# Mutating a nanobody against a BetI-type repressor domain

The target is a BetI-type transcriptional repressor C-terminal domain-containing protein from Actinomycetes.

Target sequence: MAAILDVLDALSRDAADPSASGMLVELLRRVGDDEELVAVVERTTSVLRKGLAELISRGITGGSIDPDLDATEAATWLLAVVDATYLNARPGHSPHIELHRTVLGYLSPPRAPREEDHG

Starting nanobody, numbered sequentially: QVQLQESGGGLVQAGDSLRLSCAASGRTDIINIMGWFRQAPGKEREFVAGIIWINGRTHYADFVKGRFTISRDNVKNTVYLQMNSLKPEDTAVYYCAAGVGFFLLGLEENYAYWGQGTQVTVSS

Predicted structure:
Amino acid sequence: MAAILDVLDALSRDAADPSASGMLVELLRRVGDDEELVAVVERTTSVLRKGLAELISRGITGGSIDPDLDATEAATWLLAVVDATYLNARPGHSPHIELHRTVLGYLSPPRAPREEDHG
Amino acid sequence: QVQLQESGGGLVQAGDSLRLSCAASGRTDIINIMGWFRQAPGKEREFVAGIIWINGRTHYADFVKGRFTISRDNVKNTVYLQMNSLKPEDTAVYYCAAGVGFFLLGLEENYAYWGQGTQVTVSS
Repeated sequence: MAAILDVLDALSRDAADPSASGMLVELLRRVGDDEELVAVVERTTSVLRKGLAELISRGITGGSIDPDLDATEAATWLLAVVDATYLNARPGHSPHIELHRTVLGYLSPPRAPREEDHG
Repeated sequence: QVQLQESGGGLVQAGDSLRLSCAASGRTDIINIMGWFRQAPGKEREFVAGIIWINGRTHYADFVKGRFTISRDNVKNTVYLQMNSLKPEDTAVYYCAAGVGFFLLGLEENYAYWGQGTQVTVSS
């Protein structure tokens, strides 16, 4: 879990930069029209996704991550959440707290019902 | 395709300065980050410095603080590494690298294109 959060913090580090959303939007705009750029983006993204999926798989095996998740799909989703921190960037505002709450809520195993805890 | 050509390596004495250059050619319009890595004999390649192309934001490895400066020339599609106060432990092959993302300047996997490297040797 901690290693996953460290990676996502590093990926979102520049979300508060005023140019960050513009850079991401321009990259996304070009991917649809540029086959060389698509290939390089896919190659780079695949490396990041694989690394993140490995961390998620280890968390599933170790019991810290919801075993119902598919590690590759979860990694893909978390990278999309990182993209959202750039698209919704507010200058000077770090998305750190919101990102952590989202990721922990998504990855954590479901809590067992505590039926005796209603007292 | 992007091609990267390093230059400026050589043999210098401890305390000297050296400036490395890396010229990018080909599809330079897709480059968003450029960086320098180094590999000493028997060690893993390590990040030295990186720069985001569009805004000039820089990032440095901890061992570099105050001694090396990365900079860019947007017209020439070239990045530079100014290395001051060189030490024998700076001896390594220095590689220029370029990537299409704009995050994690210190992460080797974000760099899709690599130069062949230039040797820097610092004698005591």

All structures and effects here are computed; none comes from a binding measurement.

## Tryptophan in place of Ile30, tyrosine in place of Arg57

What do these CDR1 and CDR2 mutations do to the starting design, our first reference?

Prediction: They strongly destabilize the complex. Ile30 packs against the target's Leu37, and Arg57 forms a salt bridge with its Asp14. The variant has no reliable placement; added bulk, lost charge or both could be responsible.

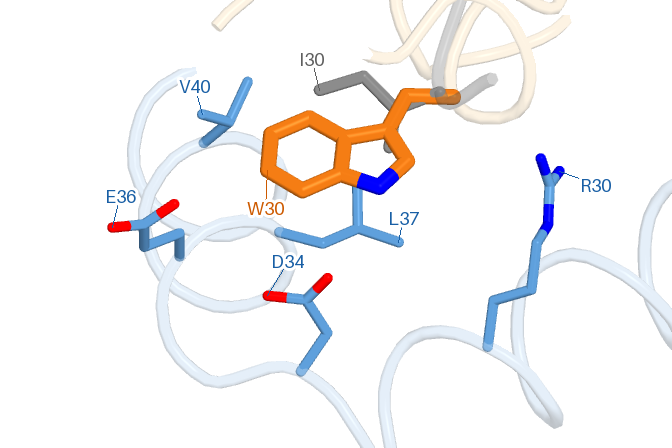
Tryptophan in place of Ile30 near target Arg30, Asp34, Glu36, Leu37 and Val40, with the old side chain gray, the new orange and the target blue. In every panel, a dashed line is a polar contact in that particular model; a bond that most other predictions lack is treated as absent in the text.

## Isoleucine in place of Ala112

How does this larger CDR3 residue fare?

Prediction: The complex is destabilized. Ala112 only grazes the target's Val40 and Arg43. Isoleucine may crowd them, though the variant's position is too uncertain to tell.

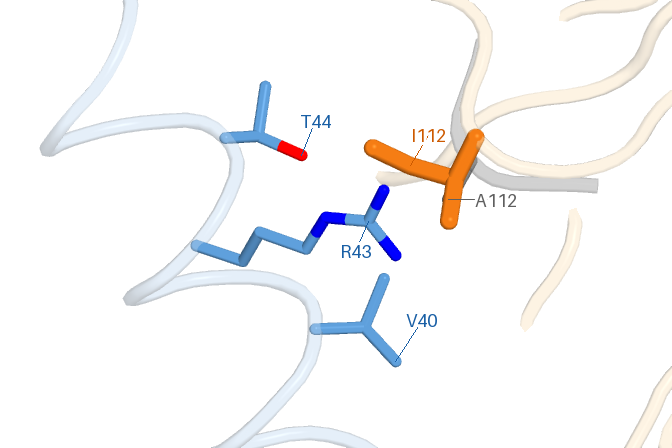
Isoleucine in place of Ala112, with target Val40, Arg43 and Thr44.

## Proline in place of Tyr113

What does proline do at the end of CDR3?

Prediction: It greatly destabilizes the complex, leaving no dependable binding arrangement. Tyr113 merely brushes the target's Glu36 and Val40, so proline's backbone constraint may matter more than lost contact.

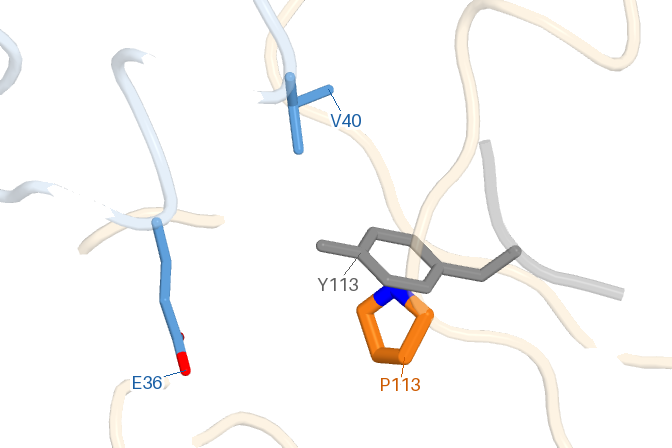
Proline in place of Tyr113, with target Glu36 and Val40.

## Histidine in place of Arg27

What follows from this CDR1 exchange?

Prediction: The mutation destabilizes the complex. Although near the target's positive Arg30, the binder's Arg27 forms salt bridges with target Asp34 and Glu36. Histidine, shorter and mostly neutral, probably cannot replace them, but the variant's placement is unresolved.

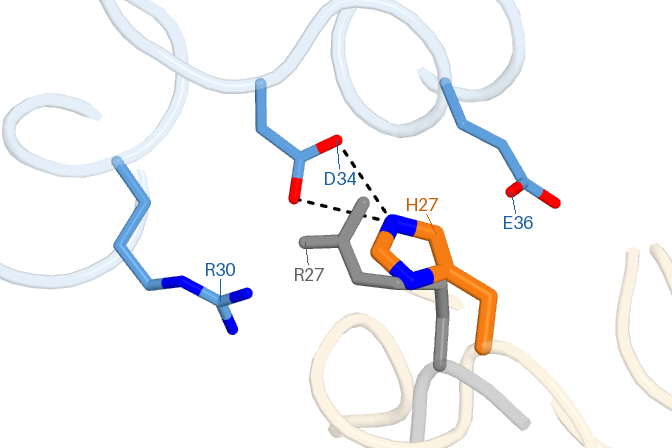
Histidine in place of Arg27, with target Arg30, Asp34 and Glu36.

## Leucine in place of Ile54

Does side-chain branching matter here in CDR2?

Prediction: Stability is essentially unchanged. Both hydrophobic isomers rest against the target's Met23. The starting design remains the reference.

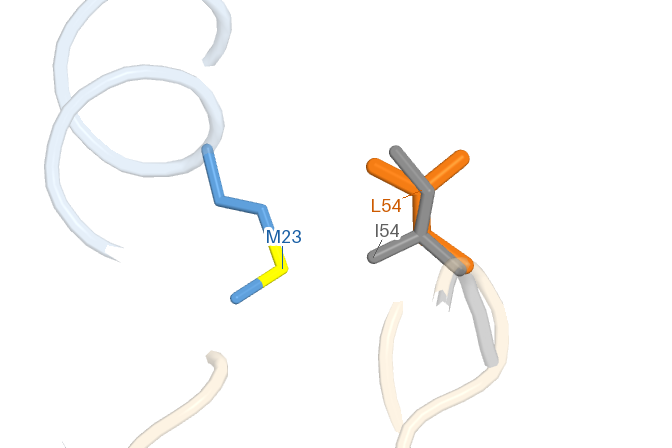
Leucine in place of Ile54, with target Met23.

## Proline in place of Val100

How does the complex respond to proline early in CDR3?

Prediction: It is stabilized, and this variant becomes the reference. Valine lies against the target's Leu37, Val40 and Val41; proline trades Leu37 for Thr44. Its nonpolar ring suits this helical surface and may hold the loop in a favorable shape.

Other contacts shift too. Binder Phe102 exchanges target Leu24 for Leu27, and binder Phe103 gains target Asp14 and Ala20. In CDR2, Ile54 leaves target Met23 and Asn55 loses its hydrogen bond to target Ser19.

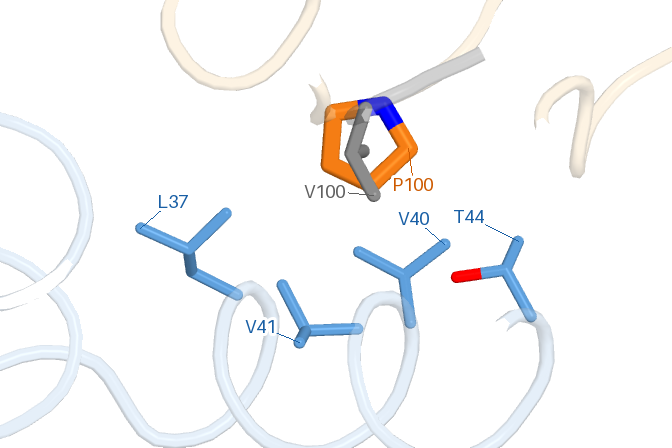
Proline in place of Val100, with target Leu37, Val40, Val41 and Thr44.

## Methionine in place of Arg27, leucine in place of Gly106

What is the effect of these hydrophobic residues in CDR1 and CDR3?

Prediction: The complex is severely destabilized, and no trustworthy arrangement emerges. Methionine cannot form salt bridges with the target's Asp34 and Glu36, while leucine adds bulk where glycine skims the target's Arg13. The first explanation fits the histidine result, but either mutation could contribute.

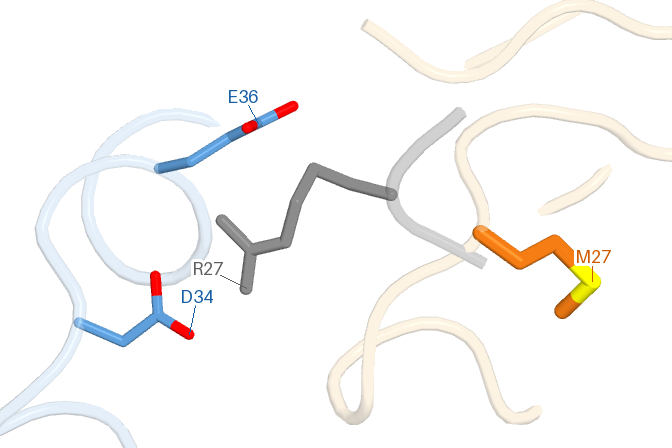
Methionine in place of Arg27, overlaid on the earlier design's pose, with target Asp34 and Glu36.

## Aspartate in place of Glu109

What comes of shortening this CDR3 acid?

Prediction: Stability stays about level, and the reference is retained. Glutamate lies along the target's Val47 and Leu48; aspartate keeps the charge but reaches only Val47, suggesting that the Leu48 contact matters little.

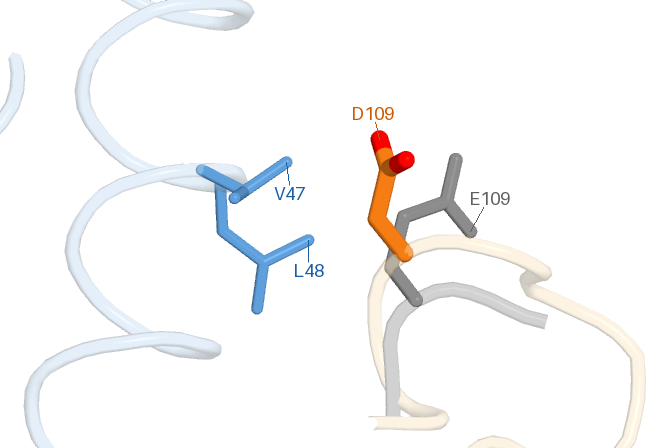
Aspartate in place of Glu109, with target Val47 and Leu48.

## Phenylalanine in place of Ile30

How does an aromatic ring fare at this CDR1 position?

Prediction: It destabilizes the complex. Phenylalanine keeps isoleucine's contacts with the target's Glu36 and Leu37 and adds Val40. However, binder Leu104 and Ala112 lose backbone hydrogen bonds to target Asp14 and Arg43, respectively. The ring may nudge CDR3 out of position.

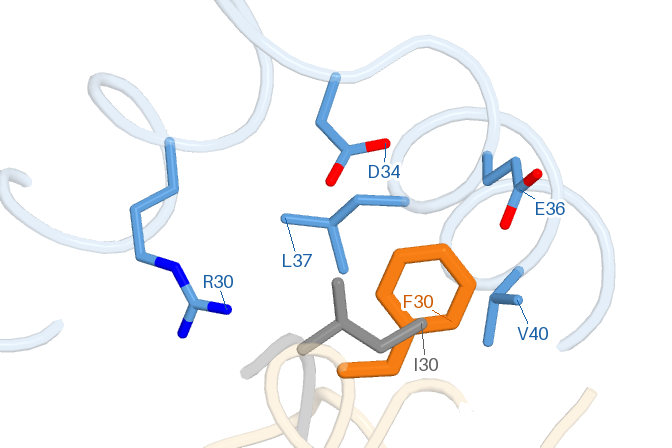
Phenylalanine in place of Ile30, with target Arg30, Asp34, Glu36, Leu37 and Val40.

## Glycine in place of Leu104

What happens when this CDR3 side chain is removed?

Prediction: The complex is stabilized, making this variant the reference. Leucine packs against the target's Leu11 and Asp14, with a backbone hydrogen bond to the latter; glycine scarcely meets target Ala10 and Leu11.

Binder Leu107 now contacts target Ala10 and Asn55 regains its bond to target Ser19, although Phe103 leaves target Asp14, Ala20 and Met23. The contacts alone do not explain the gain; glycine may let the loop settle with less strain.

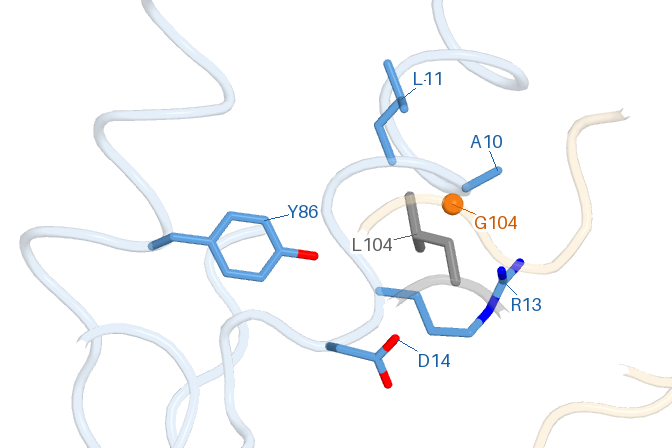
Glycine in place of Leu104, with target Ala10, Leu11, Arg13, Asp14 and Tyr86.

## Arginine in place of Asp29, proline in place of Asn55

How do these CDR1 and CDR2 mutations act together?

Prediction: They sharply destabilize the complex. Arginine keeps the backbone hydrogen bond to the target's Arg30 and removes a like-charge pairing with its Asp34, but brings positive charge near Arg30. Proline swaps the hydrogen bond to target Ser19 for packing against target Met23. Their separate effects are unknown.

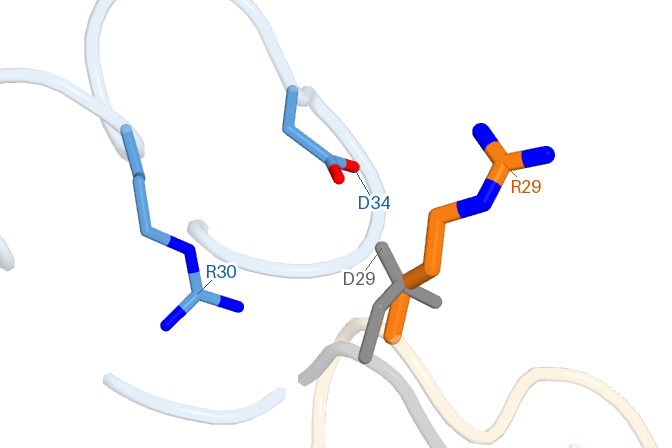
Arginine in place of Asp29, with target Arg30 and Asp34.

## Tyrosine in place of Arg57

What does this CDR2 mutation do alone?

Prediction: Destabilization results. In the reference, Arg57 forms a salt bridge with the target's Asp17. Tyrosine instead packs against and hydrogen-bonds to target Asp14, while binder Phe102 loses target Leu27. This acidic patch seems to prefer a positive partner.

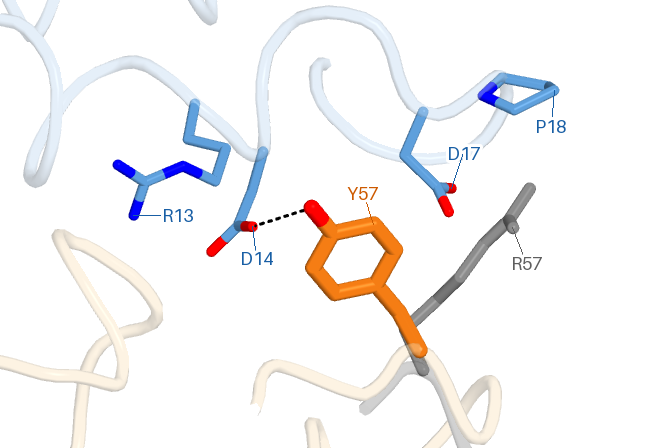
Tyrosine in place of Arg57, with target Arg13, Asp14, Asp17 and Pro18.

## Phenylalanine in place of Leu105, isoleucine in place of Tyr111

What results from changing these CDR3 residues together?

Prediction: The pair destabilizes the complex. Leucine's faint contact with the target's Asp14 disappears, and isoleucine, like tyrosine, only skims target Thr44. Binder Phe102 again loses target Leu27, hinting at a change in loop shape that cannot be assigned to either mutation.

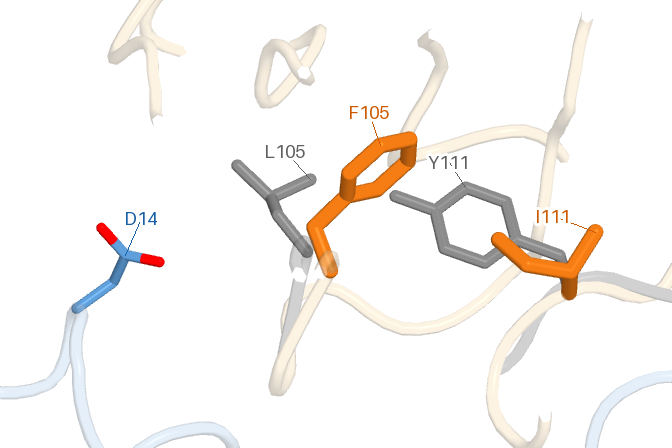
Phenylalanine in place of Leu105 and isoleucine in place of Tyr111, with target Asp14.

## Isoleucine in place of Glu109

How does a nonpolar residue compare at this CDR3 position?

Prediction: It destabilizes the complex. Isoleucine preserves packing against the target's Val47 and Leu48, and binder Phe103 gains target Val82, so the contacts offer no explanation. Since aspartate is tolerated, negative charge or polarity may matter here.

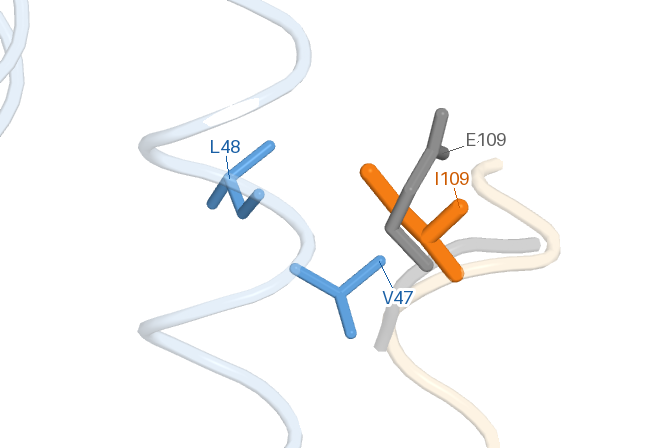
Isoleucine in place of Glu109, with target Val47 and Leu48.

## Glycine in place of Ile54, methionine in place of Phe103

What do these CDR2 and CDR3 mutations do jointly?

Prediction: They stabilize the complex, and both enter the reference. Glycine gives up isoleucine's contact with the target's Met23. Methionine keeps phenylalanine's packing against target Leu11 and Tyr86 but loses Leu24, and binder Pro100 leaves target Thr44. Flexible methionine may fit better, or glycine may relax CDR2; neither can be credited alone.

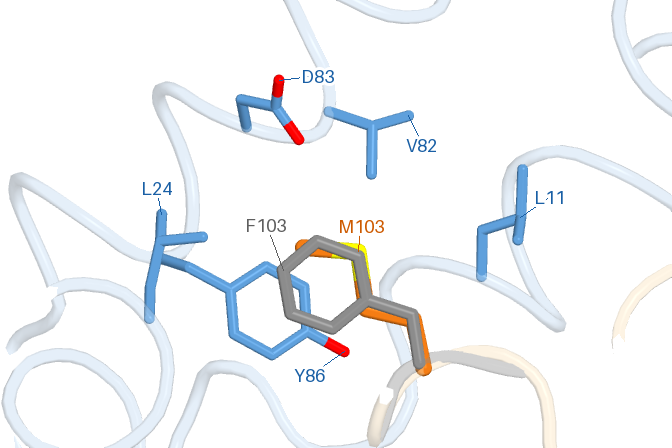
Methionine in place of Phe103, with target Leu11, Leu24, Val82, Asp83 and Tyr86.

## What the predictions favor

The best design carries Gly54, Pro100, Met103 and Gly104. Together they are predicted to stabilize the complex greatly relative to the start, with a confidently modelled interface.

Final sequence: QVQLQESGGGLVQAGDSLRLSCAASGRTDIINIMGWFRQAPGKEREFVAGIIWGNGRTHYADFVKGRFTISRDNVKNTVYLQMNSLKPEDTAVYYCAAGPGFMGLGLEENYAYWGQGTQVTVSS

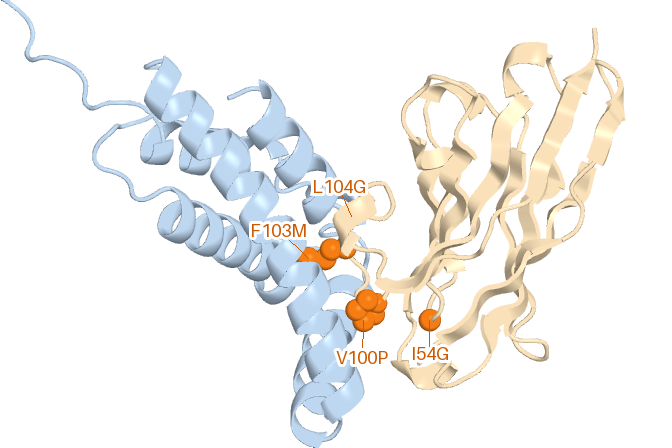
The final complex, with the target pale blue, the binder pale orange and side chains that differ from the start as orange spheres.

The predictions favor a nonpolar CDR3 face against the target's helices. Binder Pro100 sits on target Val40 and Val41; aromatic Phe102 on Met23, Leu24, Leu27 and Tyr86; Met103 on Leu11 and Tyr86; and Leu107 on Ala10 and Leu11. In the binder, glycine is preferred to leucine at 104, and either acid to isoleucine at 109.

Around this core, the models favor binder Arg27 facing target Asp34 and Glu36, and binder Arg57 facing target Asp14 and Asp17. Binder Asp29 pairs with target Arg30 and Asn55 hydrogen-bonds to target Ser19, though neither is tested alone.

The predicted liabilities in the binder are removing either arginine's charge, aromatic bulk at 30, isoleucine at 112 and proline at 113. Extra packing alone does not ensure a better predicted complex.